# Mutating a nanobody against an Acinetobacter DUF551 protein

The target is a DUF551 domain-containing protein from Acinetobacter, possibly just one domain of it.

Target sequence: MAEWISVKDELPNSDDPVLIKTSRNKIYSAYLDLEHVYEDDSVWKRTWLSNLNSAEIANYLDECEEIIQWSSMPK

Starting nanobody: EVQLLESGGGLVQPGGSLRLSCAASGRSISNQPMAWFRQAPGKERELVSEIINRRRIKYADSVKGRFTISRDNSKNTLYLQMNSLKPEDTAVYYCNALRMTIDKIYDYWGQGTLVTVSS

Here is the predicted structure of the unmutated complex.
Amino acid sequence: MAEWISVKDELPNSDDPVLIKTSRNKIYSAYLDLEHVYEDDSVWKRTWLSNLNSAEIANYLDECEEIIQWSSMPK
Amino acid sequence: EVQLLESGGGLVQPGGSLRLSCAASGRSISNQPMAWFRQAPGKERELVSEIINRRRIKYADSVKGRFTISRDNSKNTLYLQMNSLKPEDTAVYYCNALRMTIDKIYDYWGQGTLVTVSS
Repeated sequence: MAEWISVKDELPNSDDPVLIKTSRNKIYSAYLDLEHVYEDDSVWKRTWLSNLNSAEIANYLDECEEIIQWSSMPK
Repeated sequence: EVQLLESGGGLVQPGGSLRLSCAASGRSISNQPMAWFRQAPGKERELVSEIINRRRIKYADSVKGRFTISRDNSKNTLYLQMNSLKPEDTAVYYCNALRMTIDKIYDYWGQGTLVTVSS
């Protein structure tokens, strides 16, 4: 059963393909990339990238639009 | 809650090898950032190695080439293979795991396992 999980509750495993849903109900096939920022181990960058071309999902979003949920890929 | 349990520490001669294990229980943290830290007597805890995902692994300069971090997601277990051990590697080794949401980071630590490198 595919359930939508809030990004405020849990993030998917880094690099695993998932579906994401935005605050405007748009759905993308994406993965999460995690990395340290500025060589400061306490600061993390969370970037959603398209499974199709590795472009940042943010490039497709409106200014106030946010990624709010994710789900495991359907089989 | 996540619980972390380290094992595999012990006494070893210089040049020897040990393999540390960190078994995670409770919530799954597969492919979340995990790390090994160590603390020698009288010193601050320091990062030994970190695995963020399949592509990003980090080692402290003092252990590069000698230590290898790995993980078995099916067993929810993190490993540290320590080769060519030196007396300066003597420390309590701690397993660390992070669980992230978009807004927060949750930090989990094990109890530690003692590694002593002595002739």

The target's site combines loop residues (V7 to D15, and D41) with strand residues including D33 to H36, W44 and R46. Numbering runs sequentially along each chain, without an antibody scheme. None of these binders has been made or assayed, so all structures and binding effects are predictions.

## Round 1: R55→K

What happens when this CDR2 arginine becomes lysine?

Prediction: The mutation is computed to be unfavorable and is dropped. R55 forms salt bridges with target D15 and D33, whereas the mutant cannot be placed reliably. Arginine's broader charged group may span the two carboxylates better.

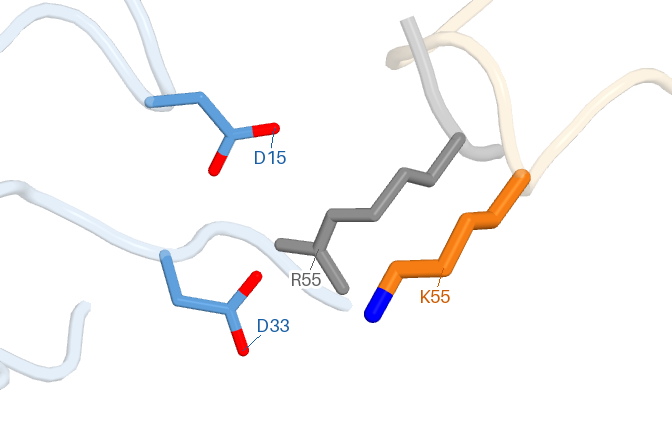
R55→K near target D15 and D33, with the old side chain gray, the new one orange and target residues blue. These views use one predicted model apiece and draw its polar contacts as dashes; a bond that most other predictions lack is treated as absent in the text.

## Round 2: P33→V/R56→K

How do valine in CDR1 and lysine in CDR2 fare together?

Prediction: The pair is predicted to be beneficial and becomes the running best. V33 keeps proline's packing on target W44 but not L34. K56 pairs with target D15 and D33 where arginine paired with D33 and E35, and binder R55 releases D33. Neither mutation can be credited alone.

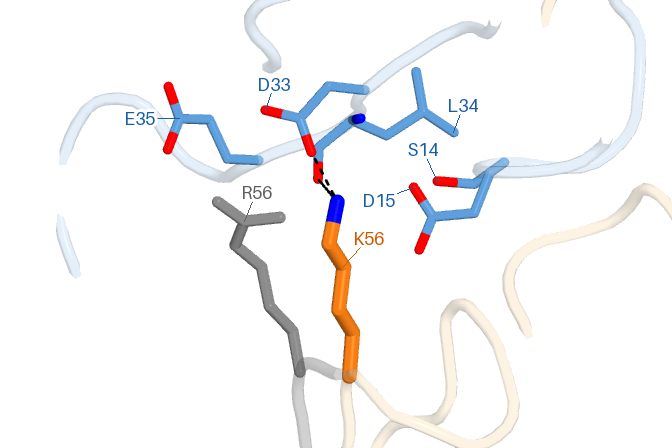
R56→K with target S14, D15, D33, L34 and E35.

## Round 3: I102→P/D103→G

What follows from putting proline and glycine in CDR3?

Prediction: This is predicted to be highly deleterious and is discarded. No dependable binding pose emerges. I102 makes a backbone hydrogen bond with target V7, while D103 only grazes target K8. Proline lacks a backbone NH and may disrupt that pairing, though glycine's flexibility could also contribute.

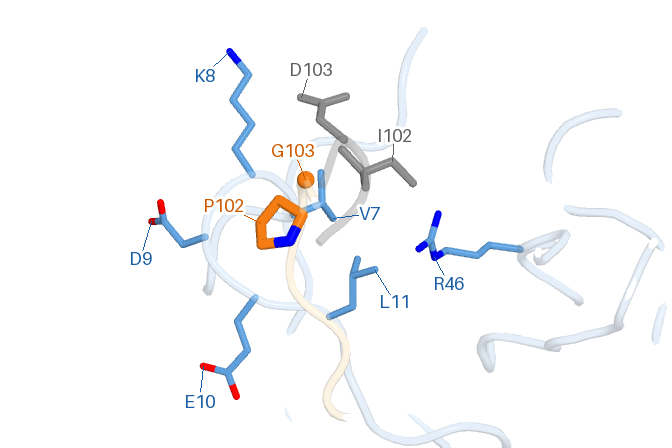
I102→P/D103→G with target V7 to L11 and R46.

## Round 4: M100→F

How does an aromatic ring compare with methionine in CDR3?

Prediction: Phenylalanine is computed to be favorable and joins the running best. Both residues pack on target L34 and W44, but F100 adds packing and a backbone hydrogen bond with target L11. Its rigid ring probably fills this hydrophobic patch more fully.

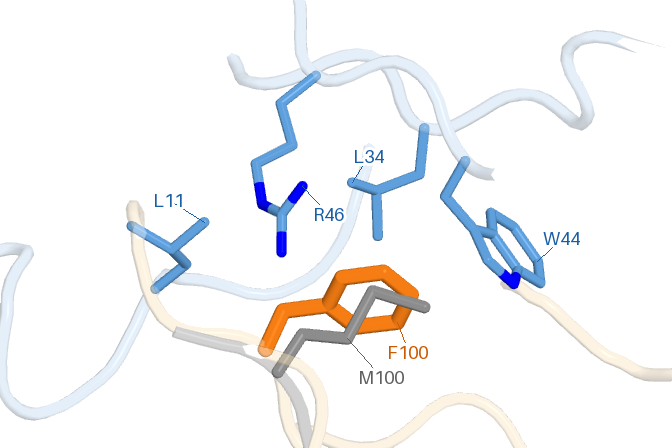
M100→F with target L11, L34, W44 and R46.

## Round 5: V33→F

What does phenylalanine do at this CDR1 position?

Prediction: It is predicted to be very harmful, so valine stays. Either residue rests on target W44, but binder E50 loses its W44 packing and binder N31 loses hydrogen bonds to target E10 and N13, gaining one to D16. The ring may crowd its neighbors.

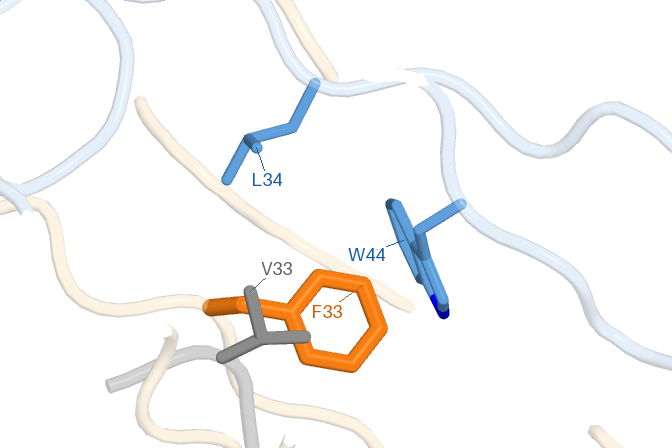
V33→F with target L34 and W44.

## Round 6: N53→S

What comes of a smaller polar residue in CDR2?

Prediction: Serine is predicted to be helpful and is carried forward. Asparagine hydrogen-bonds to target S14 and D15; serine keeps the D15 bond and packs against both. Binder N31 also gains packing on target E10 and P12, suggesting a closer fit along this loop.

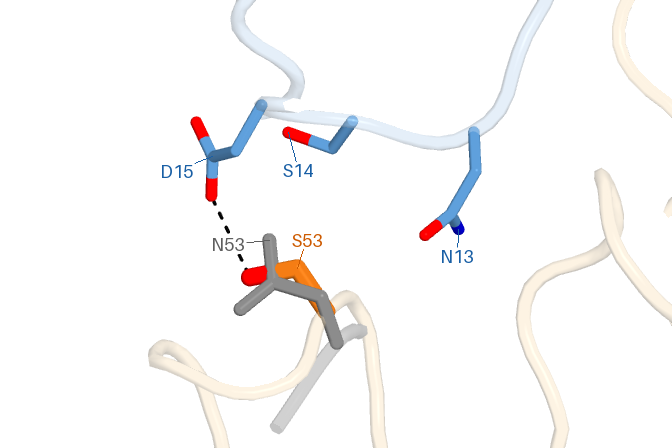
N53→S with target N13, S14 and D15.

## Round 7: K56→L

How does a hydrophobic residue fare at this CDR2 position?

Prediction: Leucine is computed to be strongly unfavorable and is rejected. In the running best, K56 forms salt bridges with target D15 and D33 and hydrogen bonds to S14 and the L34 backbone. Leucine merely brushes L34, probably leaving the acidic patch short of a partner.

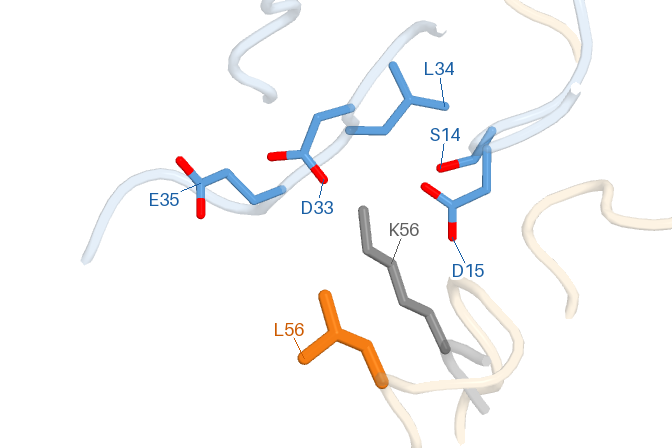
K56→L with target S14, D15, D33, L34 and E35.

## Round 8: S53→G/I102→L

What is the effect of glycine in CDR2 with leucine in CDR3?

Prediction: The combination is predicted to be deleterious and is not kept. G53 gives up serine's packing and its hydrogen bond to target D15. L102 preserves the contacts with target V7 and K8 and adds a backbone bond to R46. The missing hydroxyl is a plausible but unisolated cause.

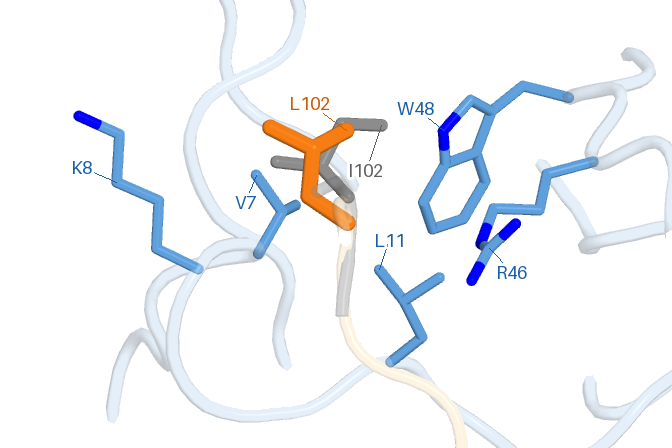
I102→L with target V7, K8, L11, R46 and W48.

## Round 9: S30→G/F100→L

What if a CDR1 residue and a CDR3 residue both shrink?

Prediction: Together they are predicted to be very harmful, and neither is retained. G30 gains a backbone hydrogen bond to target E10, where serine only skimmed N13. L100 keeps its backbone bond with target L11 but stops packing on it. Poorer filling may matter, though glycine could share the blame.

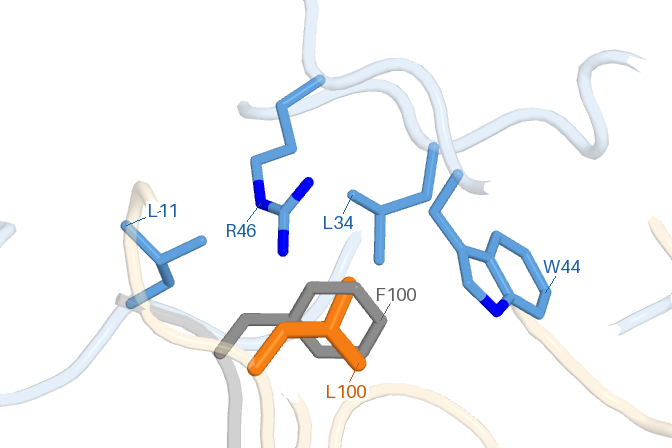
F100→L with target L11, L34, W44 and R46.

## Round 10: I52→Y/R99→H

How do rings in CDR2 and CDR3 affect the design?

Prediction: They are computed to be highly unfavorable and are set aside. Y52 still packs on target W44 and adds H36, but loses the backbone bond to N13. H99 has no lasting target contact, whereas arginine packs on target E10 and hydrogen-bonds to the D9 backbone. Either loss could be responsible.

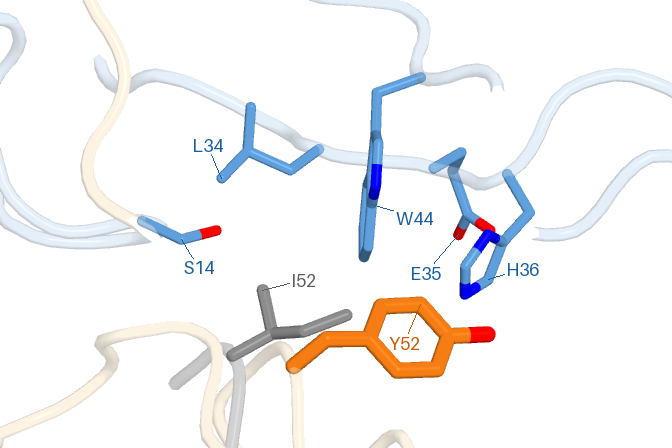
I52→Y with target S14, L34, E35, H36 and W44.

## Round 11: L98→K

What does a positive charge do at this CDR3 position?

Prediction: Lysine is predicted to be harmful, so leucine remains. Both pack on target W44, but binder N31 and I52 lose hydrogen bonds to target N13. A charged group may be costly to bury beside the tryptophan.

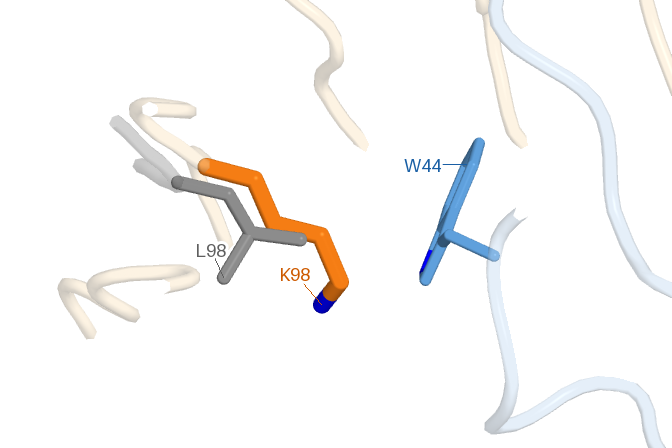
L98→K with target W44.

## Round 12: T101→V

What happens when a methyl replaces this CDR3 hydroxyl?

Prediction: The swap is predicted to be severely deleterious and is dropped. Valine retains threonine's packing on target K8 and D9 and its backbone bond to R46, although binder N31 and I52 lose bonds to target N13. Threonine may suit the charged surroundings better, but the local contacts do not explain so large an effect.

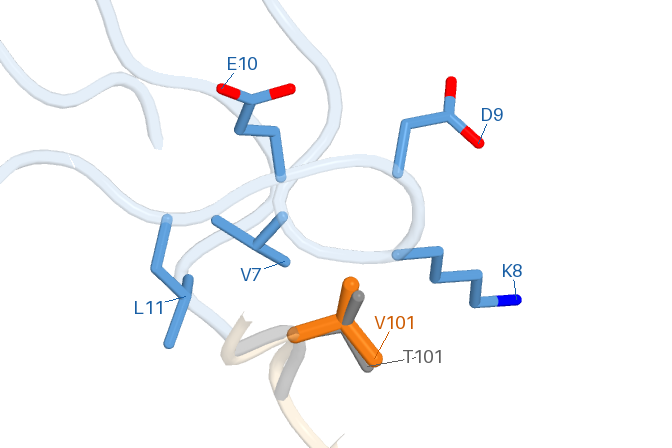
T101→V with target V7 to L11.

## Round 13: Q32→S/I102→V

How does the design respond to shorter side chains in CDR1 and CDR3?

Prediction: The pair is computed to be favorable and enters the running best. Position 32 stays in marginal contact with target N13, and V102 keeps isoleucine's backbone bond with target V7 and packing on V7 and K8. Binder R27 loses a salt bridge with target E10. These contacts leave the gain unexplained.

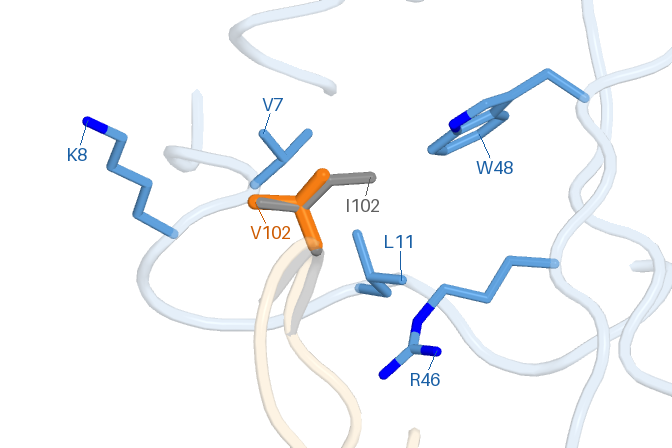
I102→V with target V7, K8, L11, R46 and W48.

## Round 14: I105→L

Does the branching of this CDR3 side chain matter?

Prediction: Leucine is predicted to be harmful and is not adopted. I105 packs on target W44, while L105 only grazes W44 and R46. Isoleucine's shape probably meets the ring better.

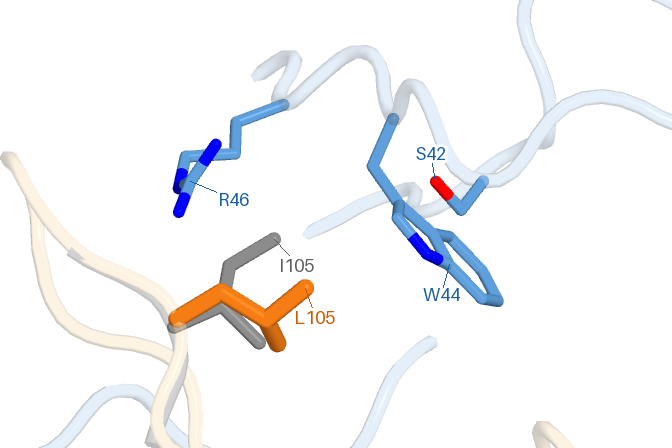
I105→L with target S42, W44 and R46.

## Round 15: F100→M/V102→I

What if two CDR3 positions return to their starting residues?

Prediction: The reversal is computed to be unfavorable, so F100 and V102 stay. M100 lacks phenylalanine's packing on target L34, and binder K104 loses its backbone bond to target R46. Contacts at 102 are unchanged. This agrees with round 4 without separating the two mutations.

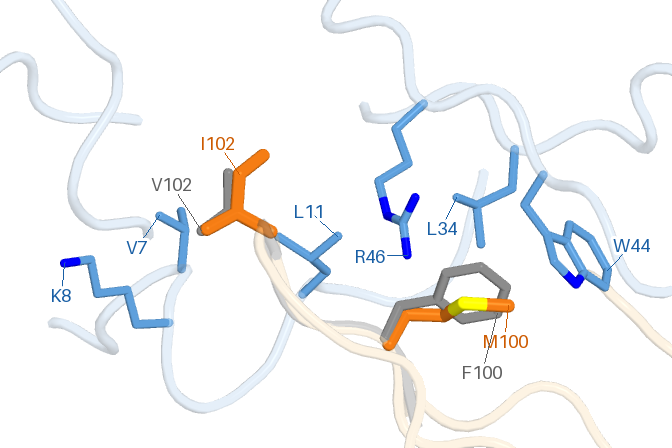
F100→M/V102→I with target V7, K8, L11, L34, W44 and R46.

## Round 16: F100→R

How does arginine compare with phenylalanine here in CDR3?

Prediction: Arginine is predicted to be strongly deleterious and is rejected. It touches the same target residues, L11, L34 and W44, but backbone bonds from binder T101 and K104 to target R46 give way to one from V102. Its charge probably sits poorly in a hydrophobic patch near another arginine.

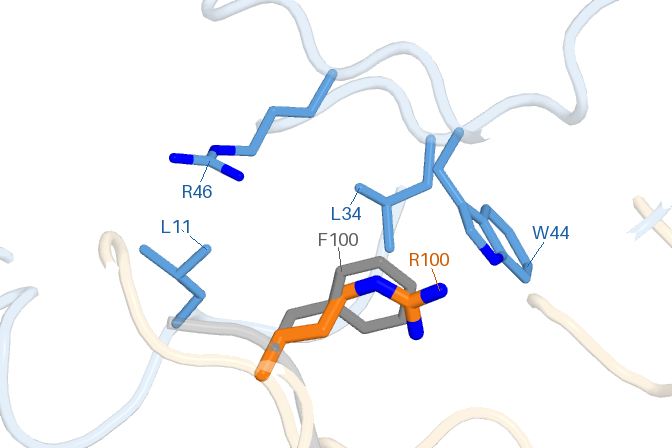
F100→R with target L11, L34, W44 and R46.

## Round 17: K58→R

What does arginine do at this CDR2 position?

Prediction: The mutation is predicted to be neutral, and the running best stands. Lysine scarcely reaches target H36; arginine packs on it, hydrogen-bonds to it and forms a salt bridge with target D41. The cost of desolvating these groups may cancel the benefit.

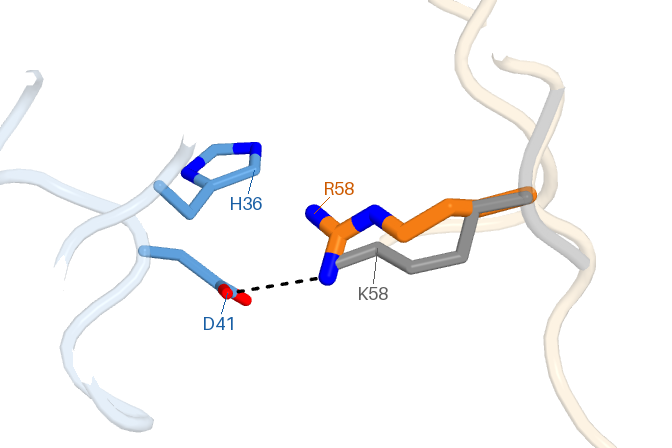
K58→R with target H36 and D41.

## The final design

The best design overall comes from round 13 and carries Q32→S/P33→V/N53→S/R56→K/M100→F/I102→V. It is predicted to be far better than the start, with a confidently modelled interface.

Final sequence: EVQLLESGGGLVQPGGSLRLSCAASGRSISNSVMAWFRQAPGKERELVSEIISRRKIKYADSVKGRFTISRDNSKNTLYLQMNSLKPEDTAVYYCNALRFTVDKIYDYWGQGTLVTVSS

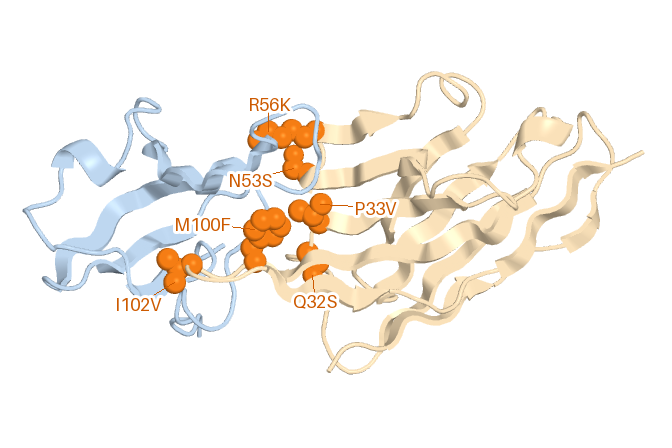
The final complex, with the target pale blue, the binder pale orange and side chains that differ from the start as orange spheres.

## What this target wants

The predictions favor hydrophobic packing around target L11, L34 and W44. Binder F100 reaches all three, while V33, I52, L98 and I105 gather on W44. They disfavor positive charge at 98 or 100, a bulky ring at 33 and leucine at 105.

At target D15 and D33, they favor positive charge from binder K56 and a small polar residue at 53, with arginine preferred at 55 in the starting design. A hydrophobic residue at 56 is one to avoid.

Along target V7 to L11, the favored CDR3 makes backbone hydrogen bonds through binder F100 and V102, with R99 and the polar T101 alongside. Valine at 101 is disfavored, and proline at 102 is suspect. Extra contacts alone, as at binder position 58, need not improve predicted binding.